User: The target is a DUF5655 domain-containing protein from Acetobacteroides, and the binder is a nanobody. How does the starting design sit?

Target sequence: MNKLSSLYDEIRNYEKNLVKPCLITKDTDSSFEVWISKGNSSIFFSSIVLLPDRLTIKFNPNIIKDTFDYIPNSSTKYEYQVTETDIERNIDSRIKRTILDVLLFARNKS

Starting nanobody: DVQLQESGGGLVQAGGSLRLSCAASGSFDSEDTYGWWRQAPGKEREFVARINLAGNIELADSVKGRFTISIDSAENTLALQMNRLKPEDTAVYYCFAARWIMYWGQGTQVTVSS

Modelled complex:
Amino acid sequence: MNKLSSLYDEIRNYEKNLVKPCLITKDTDSSFEVWISKGNSSIFFSSIVLLPDRLTIKFNPNIIKDTFDYIPNSSTKYEYQVTETDIERNIDSRIKRTILDVLLFARNKS
Amino acid sequence: DVQLQESGGGLVQAGGSLRLSCAASGSFDSEDTYGWWRQAPGKEREFVARINLAGNIELADSVKGRFTISIDSAENTLALQMNRLKPEDTAVYYCFAARWIMYWGQGTQVTVSS
């Protein structure tokens, strides 16, 4: 199991325990997608995709702040990419903190 | 808000077919995903199928080869053709529309008798 796959499993499990009540719309070895359940609707929270050379993390742009920029190689302020080099630089705790901050921001907006 | 209304549910014998329809209050959007989930009594809601206007389709493994999903943009409806129905397909079927928020219909009952 490589570093990217281990991080994917770690982040997926972190979100499963953190985002409740939720609707999980994908949960495979390489793709995870979770929505916040809210009344008769659900609000997209995050999508995580494991690729051979990177882990991608996408958040709902309507629940994320500009200051969530600890994840390098961002193509947009709500889409992030993580390589093995980034993991070697010990950024995984920043990823979990960002996920928590996004969730708390999303809950307070409602 | 998108309002969705399902129709076409009912009672059918195992091996039979049903066609579900979902009428949307607004025009279908190229950025949205549409589809169906179902919920059997005492169980959690289960993904069935989804489609977008580009024609990308995903079906749950349990319904592949038996169910077909389609959009009729002229009629502004989403359809689920269900063939070779099994008692295990008995559920309330909900249509949905989703981009950043997922909206649900009120559901239509499908009952498959053995």

Reply: The structures and effects described here come from a prediction model, not measurement, and may not reflect real binding. Numbering runs sequentially along each chain, without an antibody scheme.

The binder's CDR3 loop lies along a target strand, its Trp100 and Met102 forming backbone hydrogen bonds with target Phe44 and Ser42. Ala98 and Met102 rest on target Trp35, while Met102 and framework Trp37 and Trp104 cover target Leu23. This design is the first incumbent, the best so far, against which a variant is judged.

User: Binder Arg50, in CDR2, sits near target Lys26, a like charge. Arg99 and Ile101 graze target Trp35. Suppose p.Arg50Leu + p.Arg99Lys + p.Ile101Pro were introduced. What would happen to binding?

Reply: It would probably weaken greatly, with no reliable pose. Proline restricts the backbone, which may disturb the strand pairing on either side and outweigh any relief of charge repulsion.

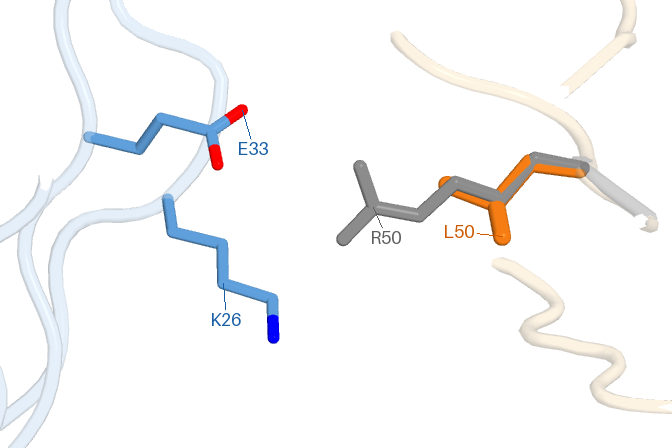
The p.Arg50Leu site near target Lys26 and Glu33, overlaid on the incumbent's pose, with the old side chain gray, the new orange and target residues blue. Here and below, any dashes link polar atoms that lie close in one sampled model; the text follows the consensus of the predictions, so the two can differ.

User: Trp100 packs against target Phe44, Lys58, Asn60 and Pro61, and Met102 against target Leu23 and Trp35. Would p.Arg50Asp + p.Trp100Val + p.Met102Phe beat the incumbent?

Reply: Probably not; it would fall far short, and the model cannot place it confidently. Valine offers little of tryptophan's broad surface, a plausible cost, though the three mutations cannot be separated.

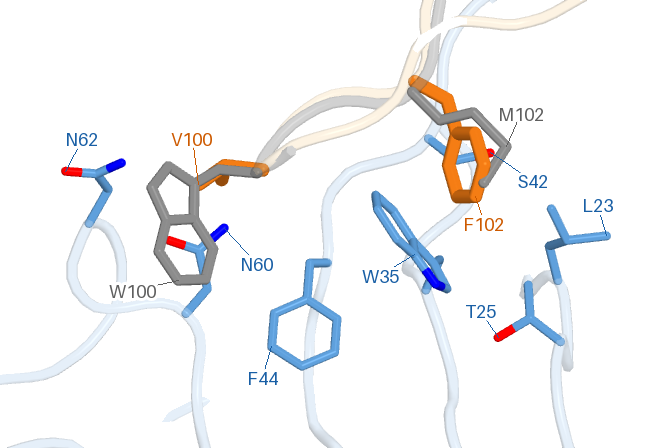
Overlay of p.Trp100Val + p.Met102Phe on the incumbent's pose, near target Leu23, Trp35 and Phe44.

User: Ala98, Ile101 and Met102 all meet target Trp35, Ile101 only lightly. Would p.Ala98Ile + p.Ile101Val + p.Met102Val compromise the hold?

Reply: Yes, likely severely. No clear pose emerges. Isoleucine may crowd the target's ring at 98, while valine may be too short at 102.

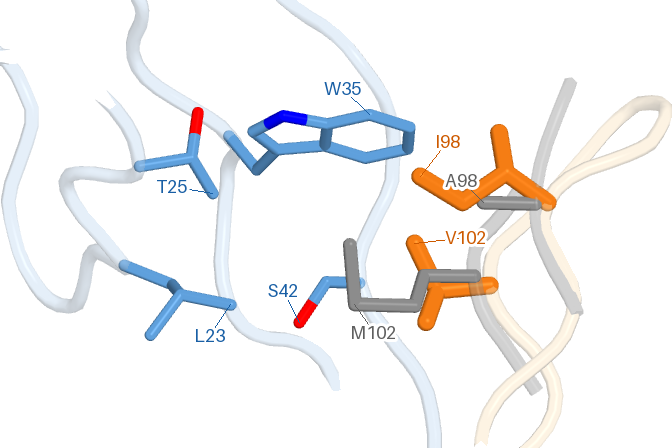
Overlay of p.Met102Val + p.Ala98Ile on the incumbent's pose, near target Leu23 and Trp35.

User: Ile101 also brushes target Ser41 and Ser42, beside Met102's contact with target Leu23. Does p.Ile101Thr + p.Met102Arg reduce the hold?

Reply: Yes, the predicted hold drops sharply and the placement is uncertain. Arginine would bring a charge onto a hydrophobic patch, where shedding its water is probably costly.

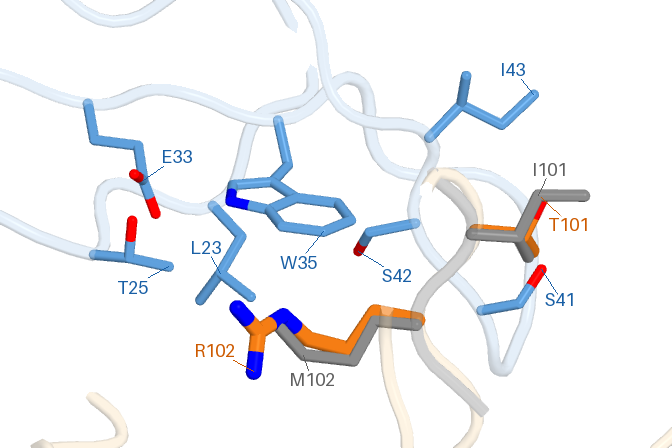
The p.Met102Arg + p.Ile101Thr sites with target Leu23, Trp35 and Ser42.

User: Suppose p.Ala98Leu + p.Met102Ile replaced the two residues packed on target Trp35. What would happen?

Reply: Binding would probably be much weaker, without a dependable pose. Both replacements are hydrophobic, so shape may be the problem: leucine needs more room than alanine, and isoleucine has less reach than methionine.

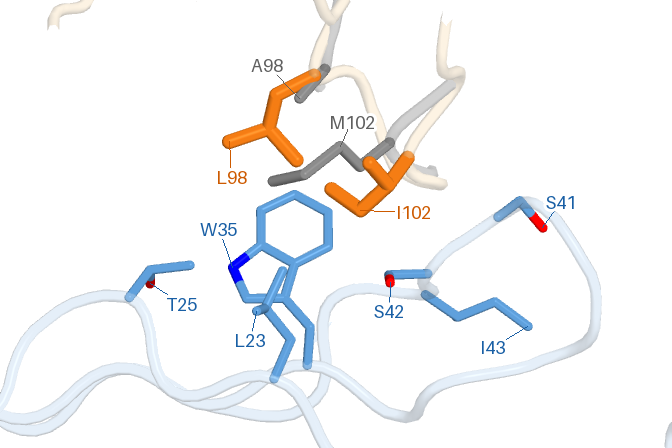
Overlay of p.Met102Ile + p.Ala98Leu on the incumbent's pose, near target Leu23 and Trp35.

User: Met102 covers target Leu23 and Trp35, while Tyr103 has no steady contact. Would p.Met102Trp + p.Tyr103Arg beat the incumbent?

Reply: Most likely, yes, and it becomes the incumbent. Trp102 keeps methionine's contacts and adds packing on target Thr25 and Ser42, although Trp100 loses a backbone hydrogen bond to target Asn60. Arg103 finds no steady partner, so the larger ring covering more of the patch is the likelier explanation.

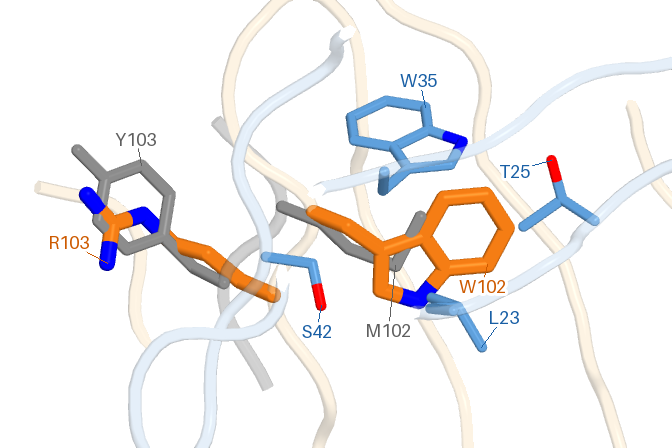
The p.Met102Trp + p.Tyr103Arg sites with target Leu23, Thr25, Trp35 and Ser42.

User: Asn56 and Ile57, in CDR2, make no lasting contact, and Arg99 skims target Trp35 and Phe44. Would p.Asn56Ser + p.Ile57Thr + p.Arg99Phe compromise the hold?

Reply: Yes, it would likely loosen. None of the new residues touches the target steadily, and the contacts do not explain the decline.

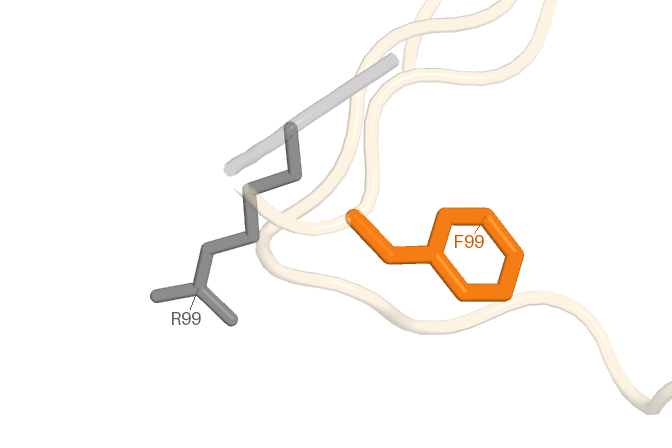
The p.Arg99Phe site, with no target residue near enough to draw.

User: Ala98 and Ile101 adjoin target Trp35, and Trp102 spans it and target Leu23 and Thr25. Does p.Ala98Ser + p.Ile101Thr + p.Trp102Arg reduce the hold?

Reply: Yes, heavily in the prediction, which gives no trustworthy pose. Arginine again replaces a hydrophobic residue at 102, though Thr101 accompanies it both times and clouds the cause.

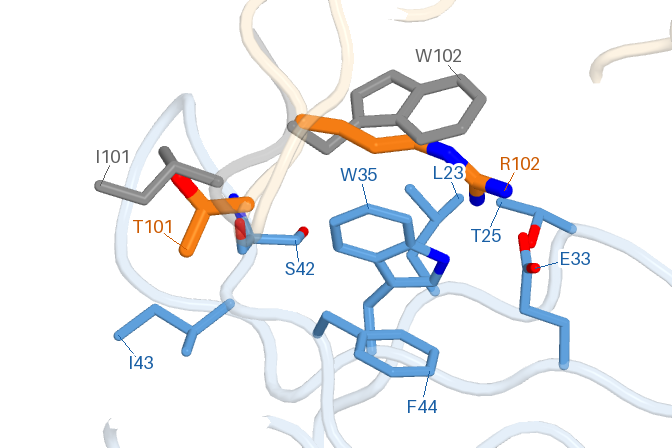
Overlay of p.Trp102Arg + p.Ile101Thr on the incumbent's pose, near target Leu23, Thr25 and Trp35.

User: Ala98 rests on target Trp35, and Ile101 only grazes it. Suppose p.Ala98Val + p.Ile101Leu were introduced. What follows?

Reply: Binding would probably fall steeply, and the pose is unresolved. Even valine may be too bulky at 98, or leucine may fit poorly at 101.

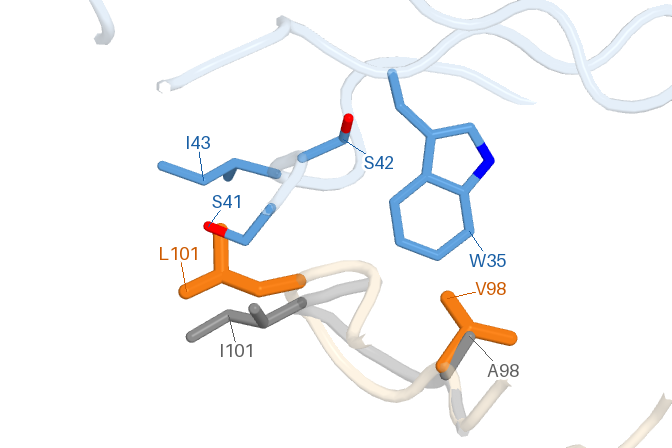
Overlay of p.Ile101Leu + p.Ala98Val on the incumbent's pose, near target Trp35 and Ile43.

User: Asp32, in CDR1, has no steady contact, Arg50 is near target Lys26, and Arg99 skims target Trp35 and Phe44. Would p.Asp32Tyr + p.Arg50Glu + p.Arg99Phe beat the incumbent?

Reply: Most likely, yes, so all three carry forward. Tyr32 and Glu50 make no steady contact, and Phe99 touches as lightly as arginine. Removing the repulsion with target Lys26 may help, but no salt bridge appears and no mutation is isolated.

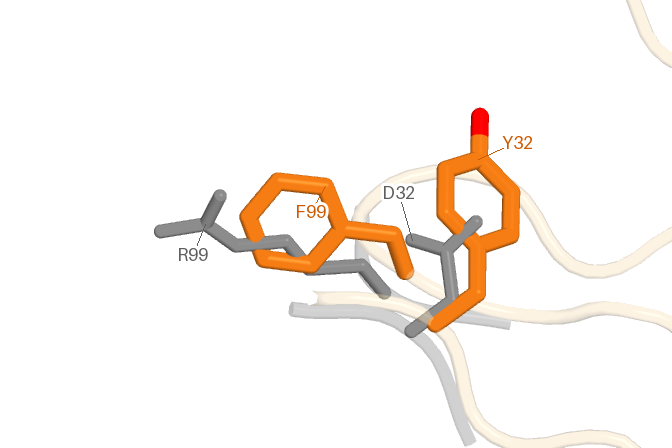
The p.Arg99Phe + p.Asp32Tyr sites, with no target residue near enough to draw.

User: Trp100 and Trp102 pack on target Phe44 and Leu23 respectively, flanking the lightly engaged Ile101. Would p.Trp100Arg + p.Ile101Val + p.Trp102Leu compromise the hold?

Reply: Yes, likely by a wide margin, leaving no convincing pose. Losing both large rings probably strips away much of the packing.

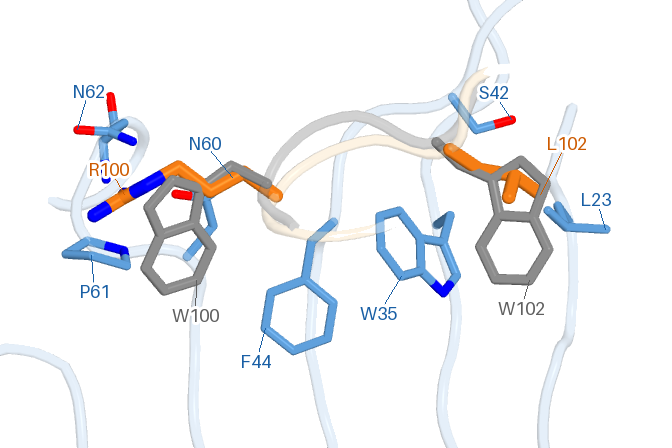
Overlay of p.Trp100Arg + p.Trp102Leu on the incumbent's pose, near target Leu23, Trp35, Phe44 and Pro61.

User: Phe99 and Ile101 brush target Trp35, and Arg103 now brushes target Ser41. Does p.Phe99Lys + p.Ile101Val + p.Arg103Tyr reduce the hold?

Reply: Yes, the modelled hold is much poorer and the pose doubtful. Such faint contacts do not explain this; these residues may help shape the loop.

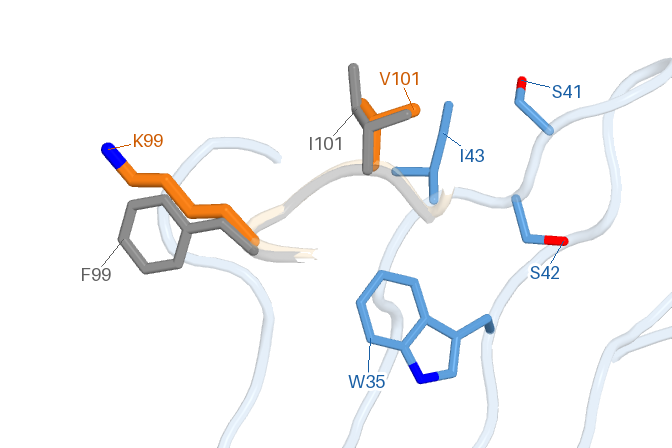
The p.Ile101Val + p.Phe99Lys sites with target Trp35, Ser41 and Ile43.

User: Ile101 and Arg103 skim target Ser41, while Trp102 covers target Leu23, Thr25 and Trp35. What would p.Ile101Glu + p.Trp102Ile + p.Arg103Gln do?

Reply: It would probably weaken binding drastically, with no settled placement. Isoleucine covers less than tryptophan, and glutamate may put an unpaired charge beside the interface.

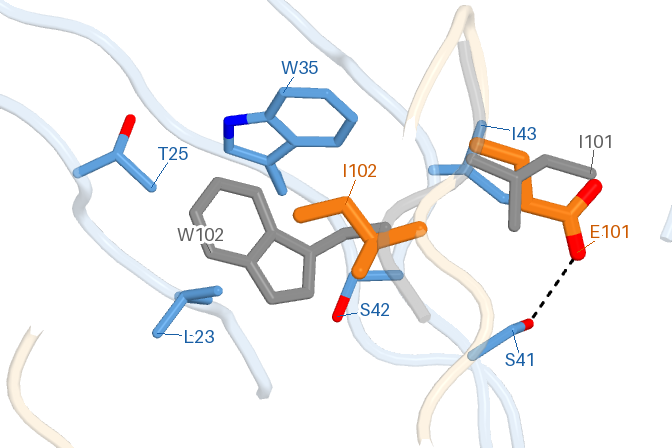
The p.Trp102Ile + p.Ile101Glu sites with target Leu23, Trp35 and Ser41.

User: Ala98 packs on target Trp35, which Ile101 just reaches. Would p.Ala98Trp + p.Ile101Ser beat the incumbent?

Reply: Probably not; it would trail far behind, lacking a credible pose. Two tryptophans can stack, but the space that alanine occupies seems too tight for a ring.

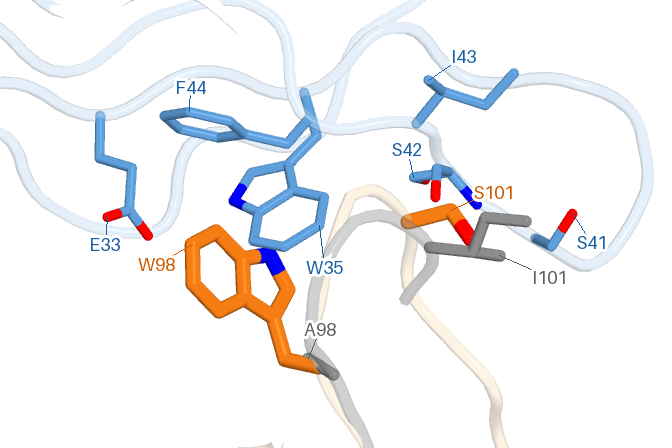
Overlay of p.Ala98Trp + p.Ile101Ser on the incumbent's pose, near target Glu33, Trp35 and Phe44.

User: Phe99 grazes target Trp35 and Phe44, and Ile101 target Trp35, Ser41 and Ser42. Would p.Phe99Tyr + p.Ile101Leu compromise the hold?

Reply: Yes, likely a great deal. Tyr99 keeps the same light contacts, and Leu101 packs on target Ser41 and Ile43, so added contact is no guarantee of improvement. Leu101 also appears in an earlier poor variant and may disturb the strand pairing.

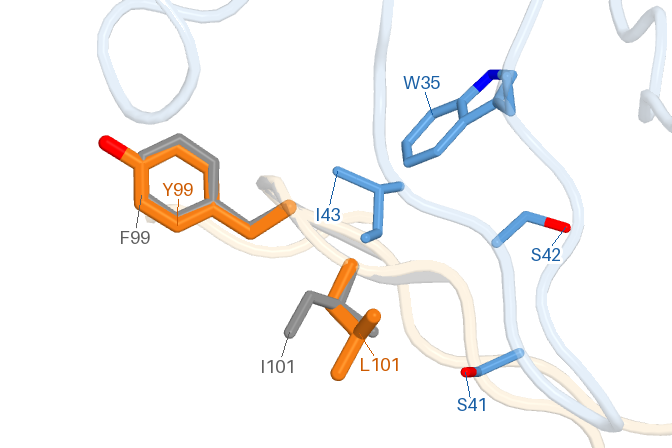
The p.Ile101Leu + p.Phe99Tyr sites with target Trp35, Ser41 and Ile43.

User: Ala98 lies against target Trp35, with Phe99 and Ile101 at its fringe. Does p.Ala98Asp + p.Phe99Tyr + p.Ile101Tyr reduce the hold?

Reply: Yes, a large loss is predicted, and no pose is secure. Aspartate would press a charge against the target's ring, and tyrosine may crowd position 101.

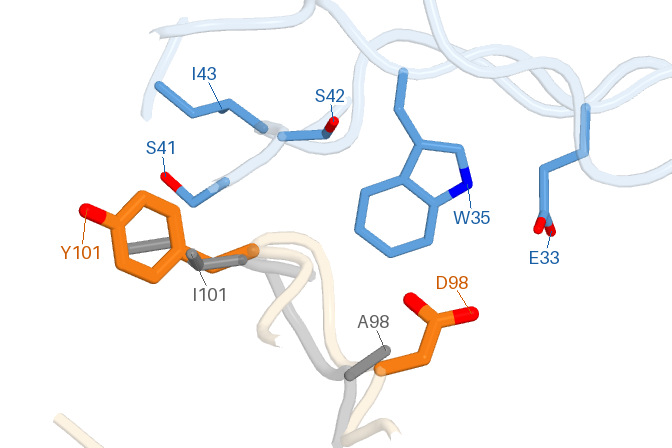
Overlay of p.Ile101Tyr + p.Ala98Asp on the incumbent's pose, near target Glu33, Trp35 and Ile43.

User: Ile57 has no steady contact, Ala98 rests on target Trp35, and Ile101 skims that residue and target Ser41 and Ser42. What would p.Ile57Thr + p.Ala98Gly + p.Ile101Thr do?

Reply: Binding would likely improve, making this the incumbent. Thr57 and Gly98 have no steady contact, and Thr101 touches lightly, now reaching target Ile43 too. Arg103 gains a hydrogen bond to target Ser41, and Trp104 gains backbone hydrogen bonds with target Asn40, while Trp102 stops packing on target Ser42.

Smaller side chains may let the loop settle and extend its pairing, though none can be credited alone. Thr101 is evidently tolerated here, which casts more suspicion on its earlier partner, Arg102.

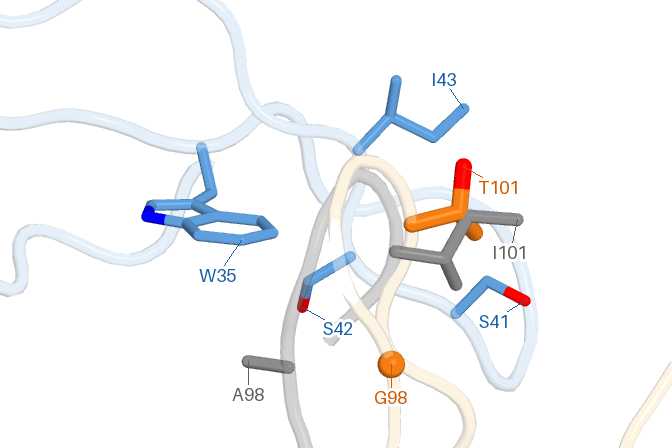
The p.Ile101Thr + p.Ala98Gly sites with target Trp35, Ser41, Ser42 and Ile43.

User: Thr57 has no steady partner, Trp102 covers target Leu23, Thr25 and Trp35, and Arg103 bonds to target Ser41. Would p.Thr57Ile + p.Trp102Met + p.Arg103Tyr beat the incumbent?

Reply: Probably not; it would fall short. Ile57 stays out of contact. Met102 keeps the backbone bond to target Ser42 but packs only on target Trp35, and Tyr103 merely brushes target Asn40 and Ser41. Reduced coverage and the lost hydrogen bond plausibly account for it.

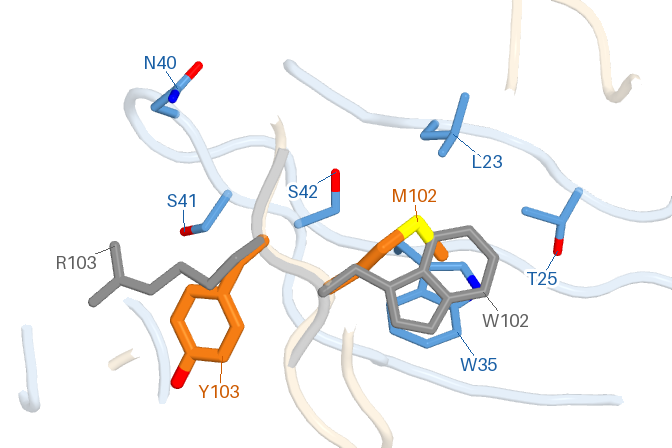
The p.Trp102Met + p.Arg103Tyr sites with target Leu23, Thr25, Trp35 and Ser41.

User: Phe99 and Thr101 graze target Trp35, and Trp100 packs on target Phe44, Lys58, Asn60 and Pro61. Would p.Phe99Leu + p.Trp100Asn + p.Thr101Gln compromise the hold?

Reply: Yes, likely severely. The binder shifts position, and none of the new residues makes steady contact. Small, polar asparagine probably cannot replace the tryptophan as an anchor.

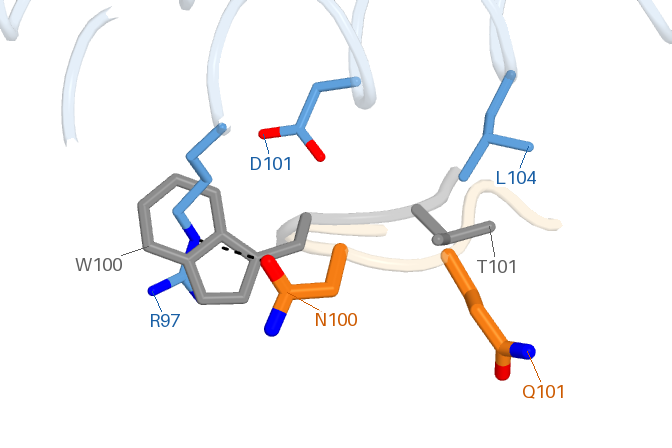
The p.Trp100Asn + p.Thr101Gln sites near target Arg97, Asp101 and Leu104, with the old binder overlaid on the new pose.

User: Which design is best overall?

Reply: The one carrying p.Asp32Tyr + p.Arg50Glu + p.Ile57Thr + p.Ala98Gly + p.Arg99Phe + p.Ile101Thr + p.Met102Trp + p.Tyr103Arg. It is predicted to bind far better than the start, with a confidently modelled interface.

Final sequence: DVQLQESGGGLVQAGGSLRLSCAASGSFDSEYTYGWWRQAPGKEREFVAEINLAGNTELADSVKGRFTISIDSAENTLALQMNRLKPEDTAVYYCFAGFWTWRWGQGTQVTVSS

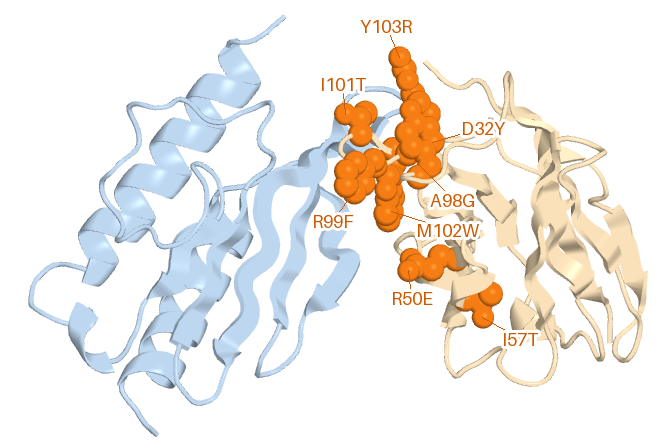
The final complex, with the target pale blue, the binder pale orange and side chains that differ from the start as orange spheres.

User: What does this target want from a binder?

Reply: The predictions favor a CDR3 and adjoining framework whose backbone pairs with target Asn40, Ser42 and Phe44, supported by large aromatic side chains. Binder Trp100 covers target Phe44, Lys58, Asn60 and Pro61, and Trp102 covers target Leu23, Thr25 and Trp35. Framework Trp37 and Trp104, never varied, add packing around target Leu23.

Around these anchors, the favored design has glycine at 98, compact threonine at 101, arginine at 103 to bond with target Ser41, and no positive charge at 50 near target Lys26. Because mutations come in groups, each preference is an inference. The predictions discourage bulk at 98, large or charged residues at 101, proline within the paired strand, and smaller or charged replacements for the tryptophans at 100 and 102.